Researcher: The surface our binder covers is a stretch of β-strands, with a neighbouring helix and loops, on the bacterial [ribosomal protein bS18]-alanine N-acetyltransferase.

Target: MSAVVSQDIPVMRPLRSEDLKHVIQVETAAYEQPWTPAIFRDCLRVGYYCVVVELSGKIVGHGIMSLGVGECHLLNICIHPDFQGQSLGTALINYLLDVARWKKARIAFLEVRVSNERAHRLYQQLGFEEIGIRKNYYPNGKSAREDARILTLELTQG

Starting binder, 93 residues: EERFDEESFVRRFERARREFEEDPEPPENPEARRELERLAELALREFERLVDRDPAEAKRVFLLYARVMYVLSAERRREVIRARRDILAELDQ

Computed backbone of the complex, before any changes:
């Protein structure tokens, strides 16, 4: 109940290759179509901004962001299902956006499945706006695909 | 300096976007790229002109800028796609 402030506050830190076992456990718990370990290794190899979310030393989430010249893309935002509903997703997203602002990005982009109303609502509450639809962007089973909403956020130094 | 006109902007964007994106291979269409870059600059300048004077209109213009920038950032997304394709090929071994 009463918690030491540092113990109850999520810690954001770089995702390292030795974290991958635990990152994959979180990813597979959260998604029907999880990224593979190889994809996470490639993100590290190409230099994407990769972070983990820790609570009391336990990895409970991760975020992957690419940074370009003046823009960023949020590629994967993941919180373990047992830890959802505690604003950790919001904390992770805001952390990544602050990194993007520090790196002088003017604009952020992300895609979200049209069926994912919860994530869409979260991003709208954070100020993201829809700018379009990517048709058939996501796999949806063996032979089906699902559209993605394209969302954007104007970044200002905070 | 080119004057911003939203109807003309949208028309030019849709033409350039189609030319830039519809090639399924990594396109080398420098004319379409240059047009998209001109449109991004035009929208960004108009956004900056409006942001303190007419925030609602500035927001509309920012969303046009965002649409252009999303298309222009396709090369960075291709890097992500290439990494995925490489992995899939190895798994098929």
């Amino acid at each position: 109940m009463s918690a030491v402030v540092s113990q109850d506050i999520p810690v954001m830190r770089p995702l390292r290759s030795e974290d991958l076992k635990h990152v994959i456990q979180v990813e597979t718990a959260a998604y029907e179509q999880p990224w593979t370990p190889a994809i996470f290794r490639d993100c590290l190899r190409v230099g994407y901004y990769c972070v983990v979310v820790e609570l009391s030393g336990k990895i409970v989430g991760h975020g992957i962001m690419s940074l370009g010249v003046g823009e960023c893309h949020l590629l994967n935002i993941c919180i373990h299902p047992d830890f959802q509903g505690q604003s950790l997703g919001t904390a992770l997203i805001n952390y990544l956006l602050d990194v993007a602002r520090w790196k002088k990005a003017r604009i952020a982009f992300l895609e979200v499945r049209v069926s994912n109303e919860r994530a869409h609502r979260l991003y709208q509450q954070l100020g993201f706006e829809e700018i379009g639809i990517r048709k058939n962007y996501y796999p949806n089973g063996k032979s089906a695909r699902e559209d993605a909403r394209i969302l954007t956020l104007e970044l200002t130094q905070g | 300096e080119e004057r911003f006109d939203e109807e003309s902007f949208v028309r030019r964007f849709e033409r350039a976007r189609r030319e830039f994106e519809e090639d399924p291979e990594p396109p080398e269409n420098p004319e379409a790229r240059r047009e998209l870059e001109r449109l991004a600059e035009l929208a960004l300048r108009e956004f900056e002109r409006l942001v303190d004077r007419d925030p609602a209109e500035a927001k509309r213009v920012f969303l046009l800028y965002a649409r252009v920038m999303y298309v222009l950032s396709a090369e960075r997304r291709r890097e992500v796609i290439r990494a995925r394709r490489d992995i899939l090929a190895e798994l098929d071994q």

Modeller: Every structure and binding outcome here is computed, not measured. The binder's third helix lies across those strands, placing F62, A66 and Y70 against the target's I107, I131 and F109, respectively. Each round is compared with the parent sequence, the best design so far.

Researcher: I only have budget for variants that improve binding. Does L44->F, Y65->W, Y70->F, I87->F qualify?

Modeller: It doesn't; predicted binding falls sharply, and no reliable pose emerges. In the parent sequence, Y65 hydrogen-bonds to target R106, and Y70 to target E111 and R134. Phenylalanine lacks tyrosine's hydroxyl, which may matter, though the added bulk at 44, 65 and 87 could too.

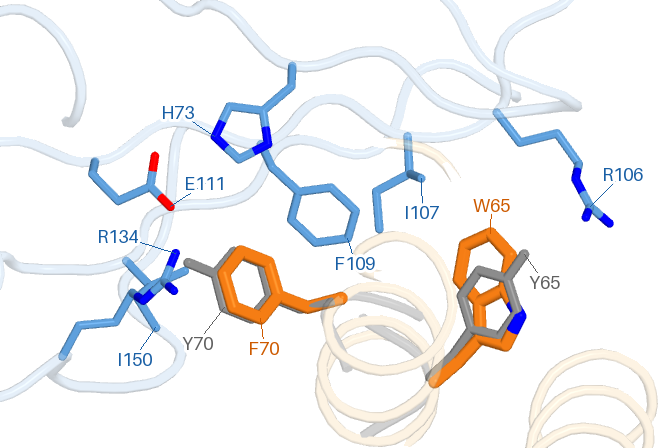
Y70->F and Y65->W near target R106, E111 and R134, with old side chains gray, new ones orange and target residues blue. Here and below, any dashes link polar atoms that lie close in one sampled model; the description keeps to bonds found in a majority of the models.

Researcher: Your verdict on P27->A, F62->L, R67->M, M69->L: help, hindrance or neither?

Modeller: A major hindrance, by prediction. F62 rests on target I107, L153 and E154, whereas the smaller leucine reaches only E154. The binder shifts, losing the Y65 hydrogen bond and A66's contact with target I131.

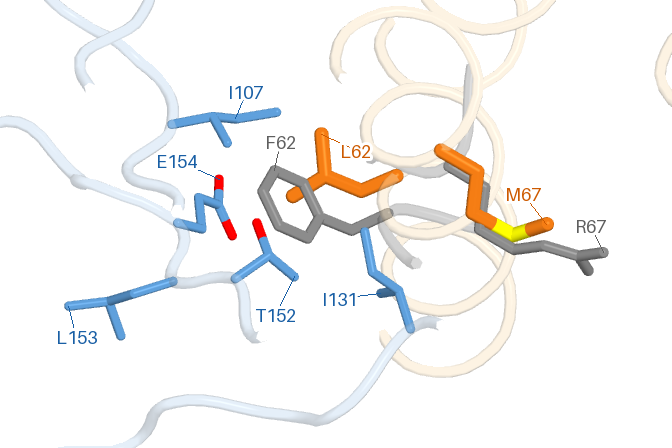
F62->L and R67->M beside target I107, I131 and E154.

Researcher: Is the L63->H, A66->E, M69->L, S73->N variant a stronger binder or a weaker one?

Modeller: Much weaker in the model, with no dependable pose. L63 and A66 both lie against target I131, so polar or charged replacements plausibly suit that greasy spot poorly.

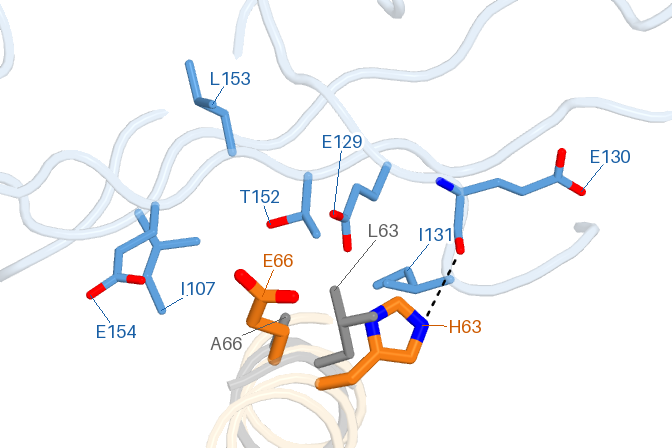
A66->E and L63->H near target I131 and T152.

Researcher: Say what K59->I, Y70->W, S73->R, R76->N does to the interaction.

Modeller: It is predicted to loosen it greatly, leaving the placement uncertain. The substitutions remove the positive charges that pair K59 with target E129 and R76 with target E71, and enlarge two interface side chains.

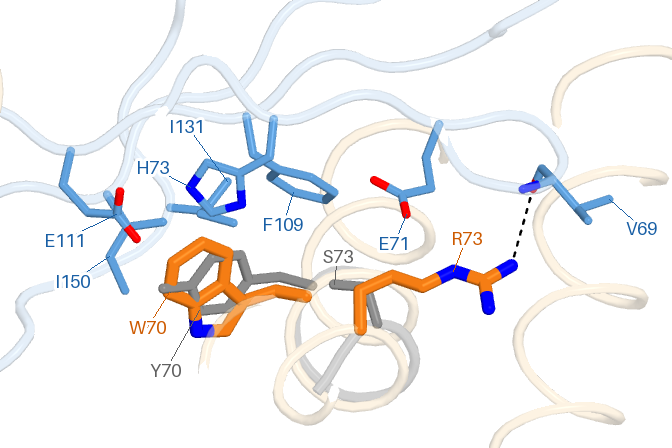
Y70->W and S73->R near target E71, H73 and F109.

Researcher: Would L42->A, V68->L, M69->H, V80->A leave it binding any differently?

Modeller: Yes, more weakly, the model says. H69 keeps methionine's contact with target F109 and adds a hydrogen bond to E71. But A80 only grazes target Y48, where valine packed, and the shifted binder loses Y65's bond to target R106.

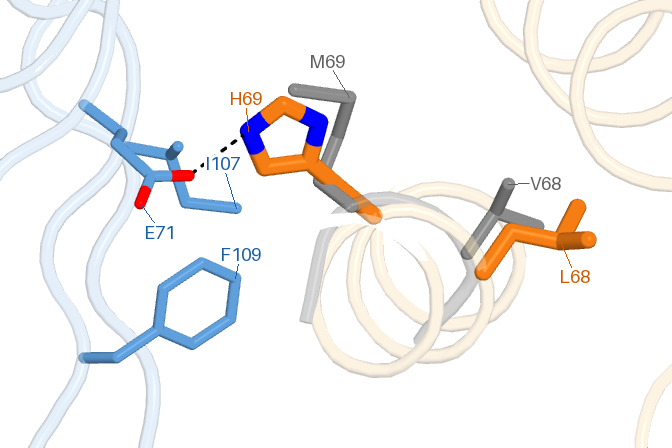
M69->H and V68->L near target E71 and F109.

Researcher: Y65->W, R67->M, V80->I, I87->R: good idea or bad?

Modeller: Bad idea; predicted binding drops. I80 extends from target Y48 to D42, C43 and V46. However, W65 loses target R106, as does L44, and R87 merely brushes the target helix where isoleucine lay against I39.

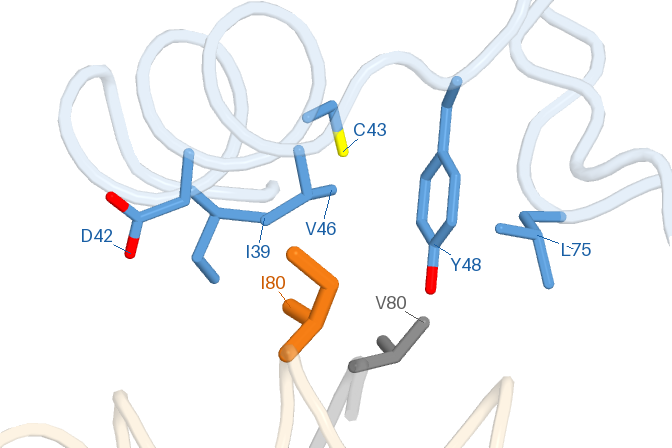
V80->I beside target D42, C43, V46 and Y48.

Researcher: Does Y70->L, S73->L, R76->N, E79->M earn a place in my budget?

Modeller: No; computed binding goes down. The binder adopts a different pose. L70 still touches target F109 and I150 but cannot make tyrosine's hydrogen bonds, and N76 loses the salt bridge to target E71. L73's added contact with F109 apparently doesn't compensate.

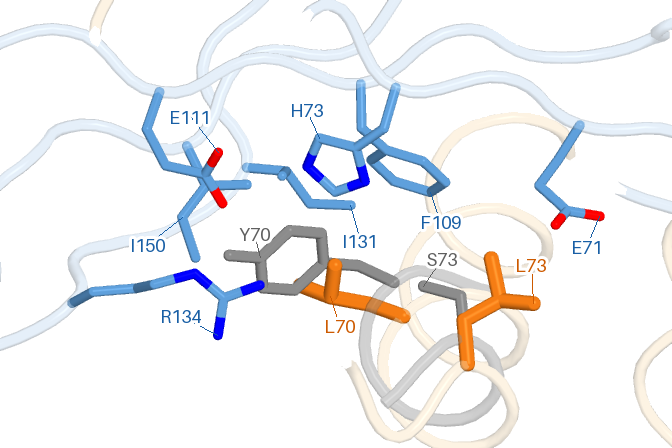
Y70->L and S73->L near target E71, F109 and I150.

Researcher: Is K59->P, F62->L, R76->E, A83->K a help or a hindrance?

Modeller: A severe predicted hindrance, without a trustworthy pose. Glutamate at 76 would face target E71 with the same charge, while proline at 59 gives up a salt bridge and may disturb the helix.

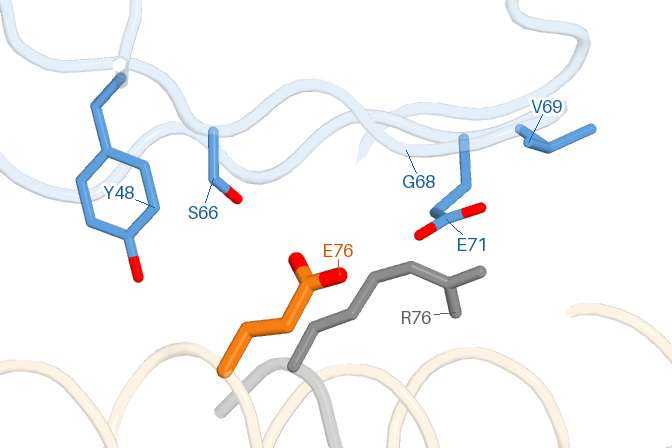
R76->E near target G68 and E71.

Researcher: Stronger or weaker with L44->I, F47->W, Y65->L, A66->N?

Modeller: Far weaker, as modelled, and the placement is unresolved. These positions normally cover target R106, E154, I107 and I131. Asparagine may be too large or polar for A66's site, but nothing isolates it.

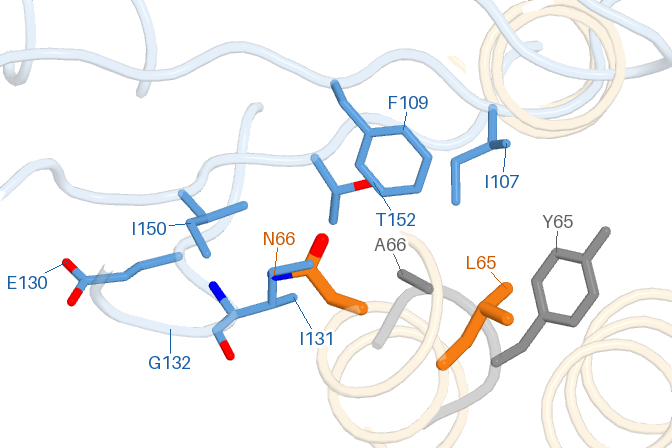
A66->N and Y65->L near target I107, I131 and T152, with the variant laid onto the parent sequence's pose.

Researcher: What does K59->L, F62->I, R77->Q, E79->Q do to the interaction?

Modeller: It loosens it, by prediction. Q77 removes a positive charge near target R134 and hydrogen-bonds to target S66. Yet L59 cannot form the salt bridge to target E129, and I62 loses target I107 and L153.

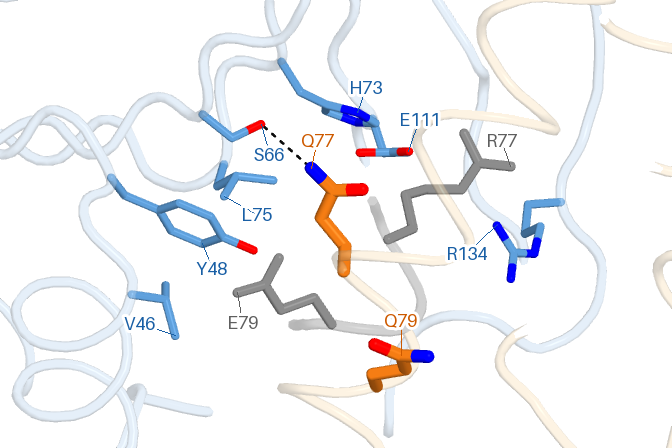
R77->Q and E79->Q near target S66, L75 and R134.

Researcher: Would F62->L, Y65->V, Y70->H, A83->S change binding?

Modeller: Yes, it is expected to be much weaker, with no credible pose. The aromatic side chains covering target I107 and F109 shrink together, probably leaving that hydrophobic surface poorly covered.

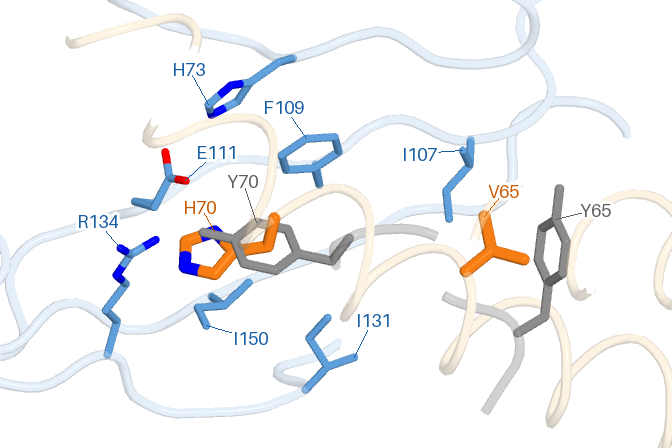
Y70->H and Y65->V near target I107, F109 and E111.

Researcher: V51->K, A74->Q, I81->F, L88->Y: good idea or bad?

Modeller: Good idea; predicted affinity rises. None of these positions previously held a steady contact. Now Q74's amide hydrogen-bonds to target R134, Y88 brushes target P139, and in the shifted pose R77 bonds to target Y137. Those bonds may explain the gain, though the credit is shared. All four substitutions enter the parent sequence.

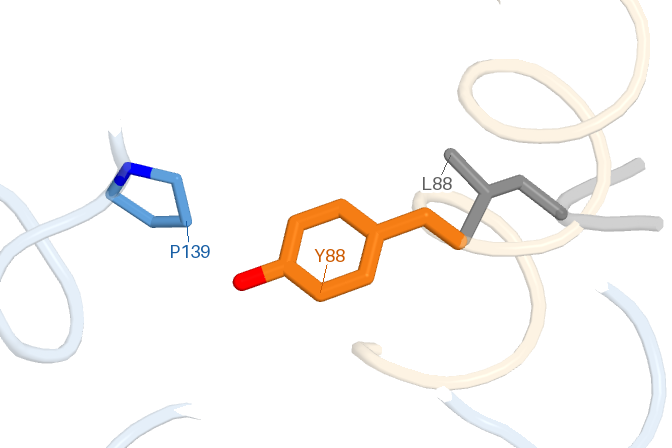
L88->Y beside target P139.

Researcher: Does F62->L, A66->V, R67->N, R84->L qualify for the budget?

Modeller: It doesn't; modelled binding drops steeply. The binder slides: L62 takes over A66's place on target I131 and T152, and V66 moves to target F109. N67 bonds to target R134, but Y70 loses that bond, and F47 and K59 lose their packing.

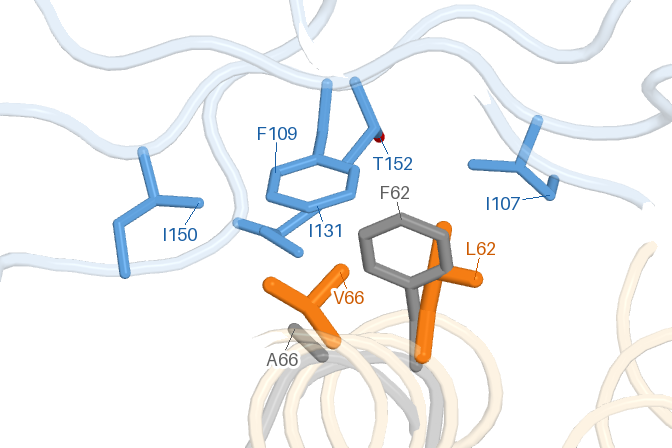
A66->V and F62->L near target F109, I131 and T152, with the old binder laid onto the new pose.

Researcher: Your verdict on F47->K, Y70->W, V80->Y, F81->I?

Modeller: Neither help nor hindrance in the predictions, so the parent sequence stays. W70 covers target F109, I131 and I150 without tyrosine's hydrogen bonds, while K47 turns packing on target E154 into a salt bridge. Gains and losses may cancel, and Y70's bonds appear dispensable in this combination.

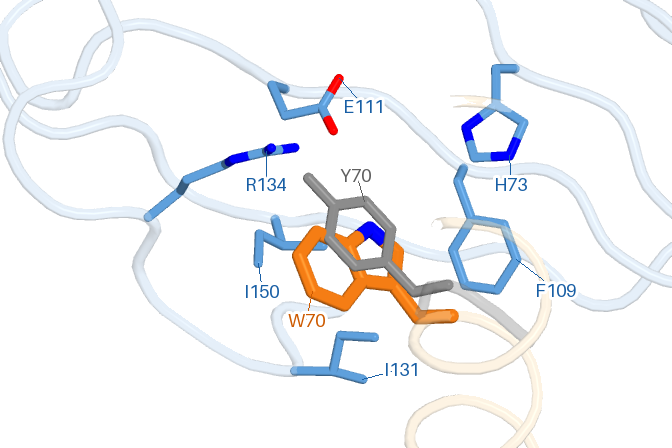
Y70->W near target F109, I131 and I150.

Researcher: Is K59->R, R67->K, V80->D, A83->G stronger or weaker?

Modeller: A stronger binder, as computed. R59 preserves the salt bridge to target E129, although K67 only skims target I131. D80 gives up target V46 but adds a hydrogen bond to Y48, whose hydroxyl suits a carboxylate. With the pose shifted, F81 reaches target D42 and R84 forms a salt bridge with it, despite nearby target R45. All four substitutions carry forward.

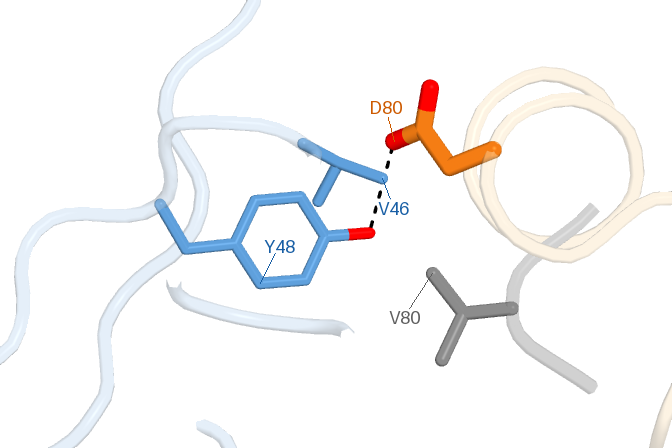
V80->D near target V46 and Y48, with the old binder laid onto the new pose.

Researcher: Say what F62->M, A66->I, Q74->N, R77->G does to the interaction.

Modeller: It loosens the predicted interaction. N74 keeps the bond to target R134, and I66 spreads onto target I107 and F109 while leaving I131. M62 loses target I107, and glycine erases R77's hydrogen bonds to target H73 and Y137 and its salt bridge to E111, a likely cost.

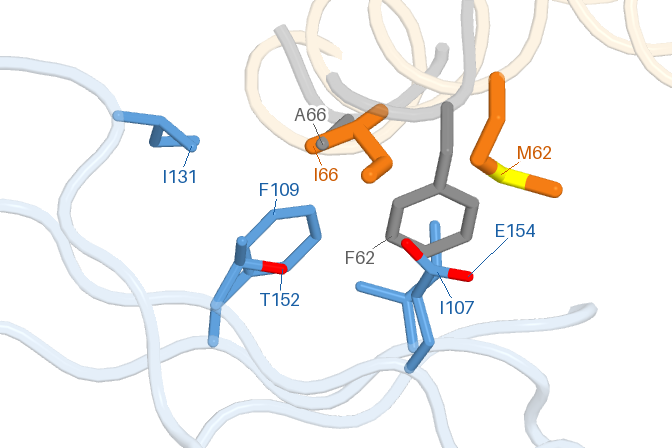
A66->I and F62->M near target I107, F109 and T152.

Researcher: Which design is best overall, and what does this target want?

Modeller: The predictions favor the one carrying V51->K, K59->R, R67->K, A74->Q, V80->D, I81->F, A83->G and L88->Y, whose modelled interface is confident.

Its sequence: EERFDEESFVRRFERARREFEEDPEPPENPEARRELERLAELALREFERLKDRDPAEARRVFLLYAKVMYVLSQERRREDFRGRRDIYAELDQ

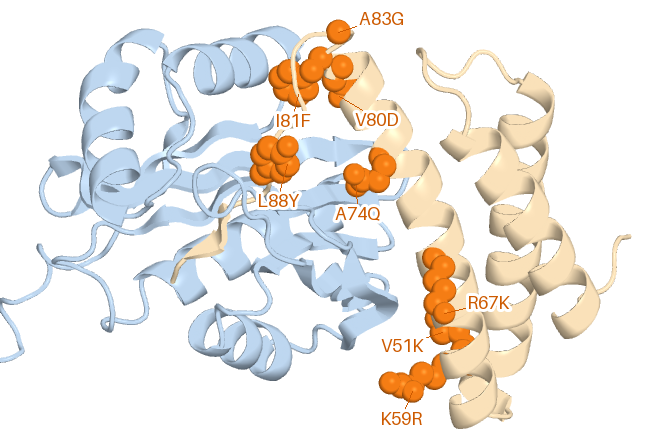
The whole final complex, with the target pale blue, the binder pale orange and side chains differing from the start as orange spheres.

Modeller: Because substitutions always come in groups, each preference is an inference. At the centre, the predictions favor aromatic F62 and Y65 on target I107, small A66 against I131 and T152, and M69 and a large aromatic at 70 on F109. Tyrosine there also bonds to target E111 and R134, though tryptophan is tolerated in one combination.

Around that centre, they favor complementary polar groups: positive residues at 59, 76, 77 and 84 for target E129, E71, E111 and D42, an amide at 74 for R134, and aspartate at 80 for Y48. Hydrophobic I87 covers target I39.

They argue against replacing F62 with a nonaromatic residue, enlarging A66, or removing the positive charges at 59, 76 and 77. Every variant that does so is predicted to bind more weakly, even when it gains contacts elsewhere.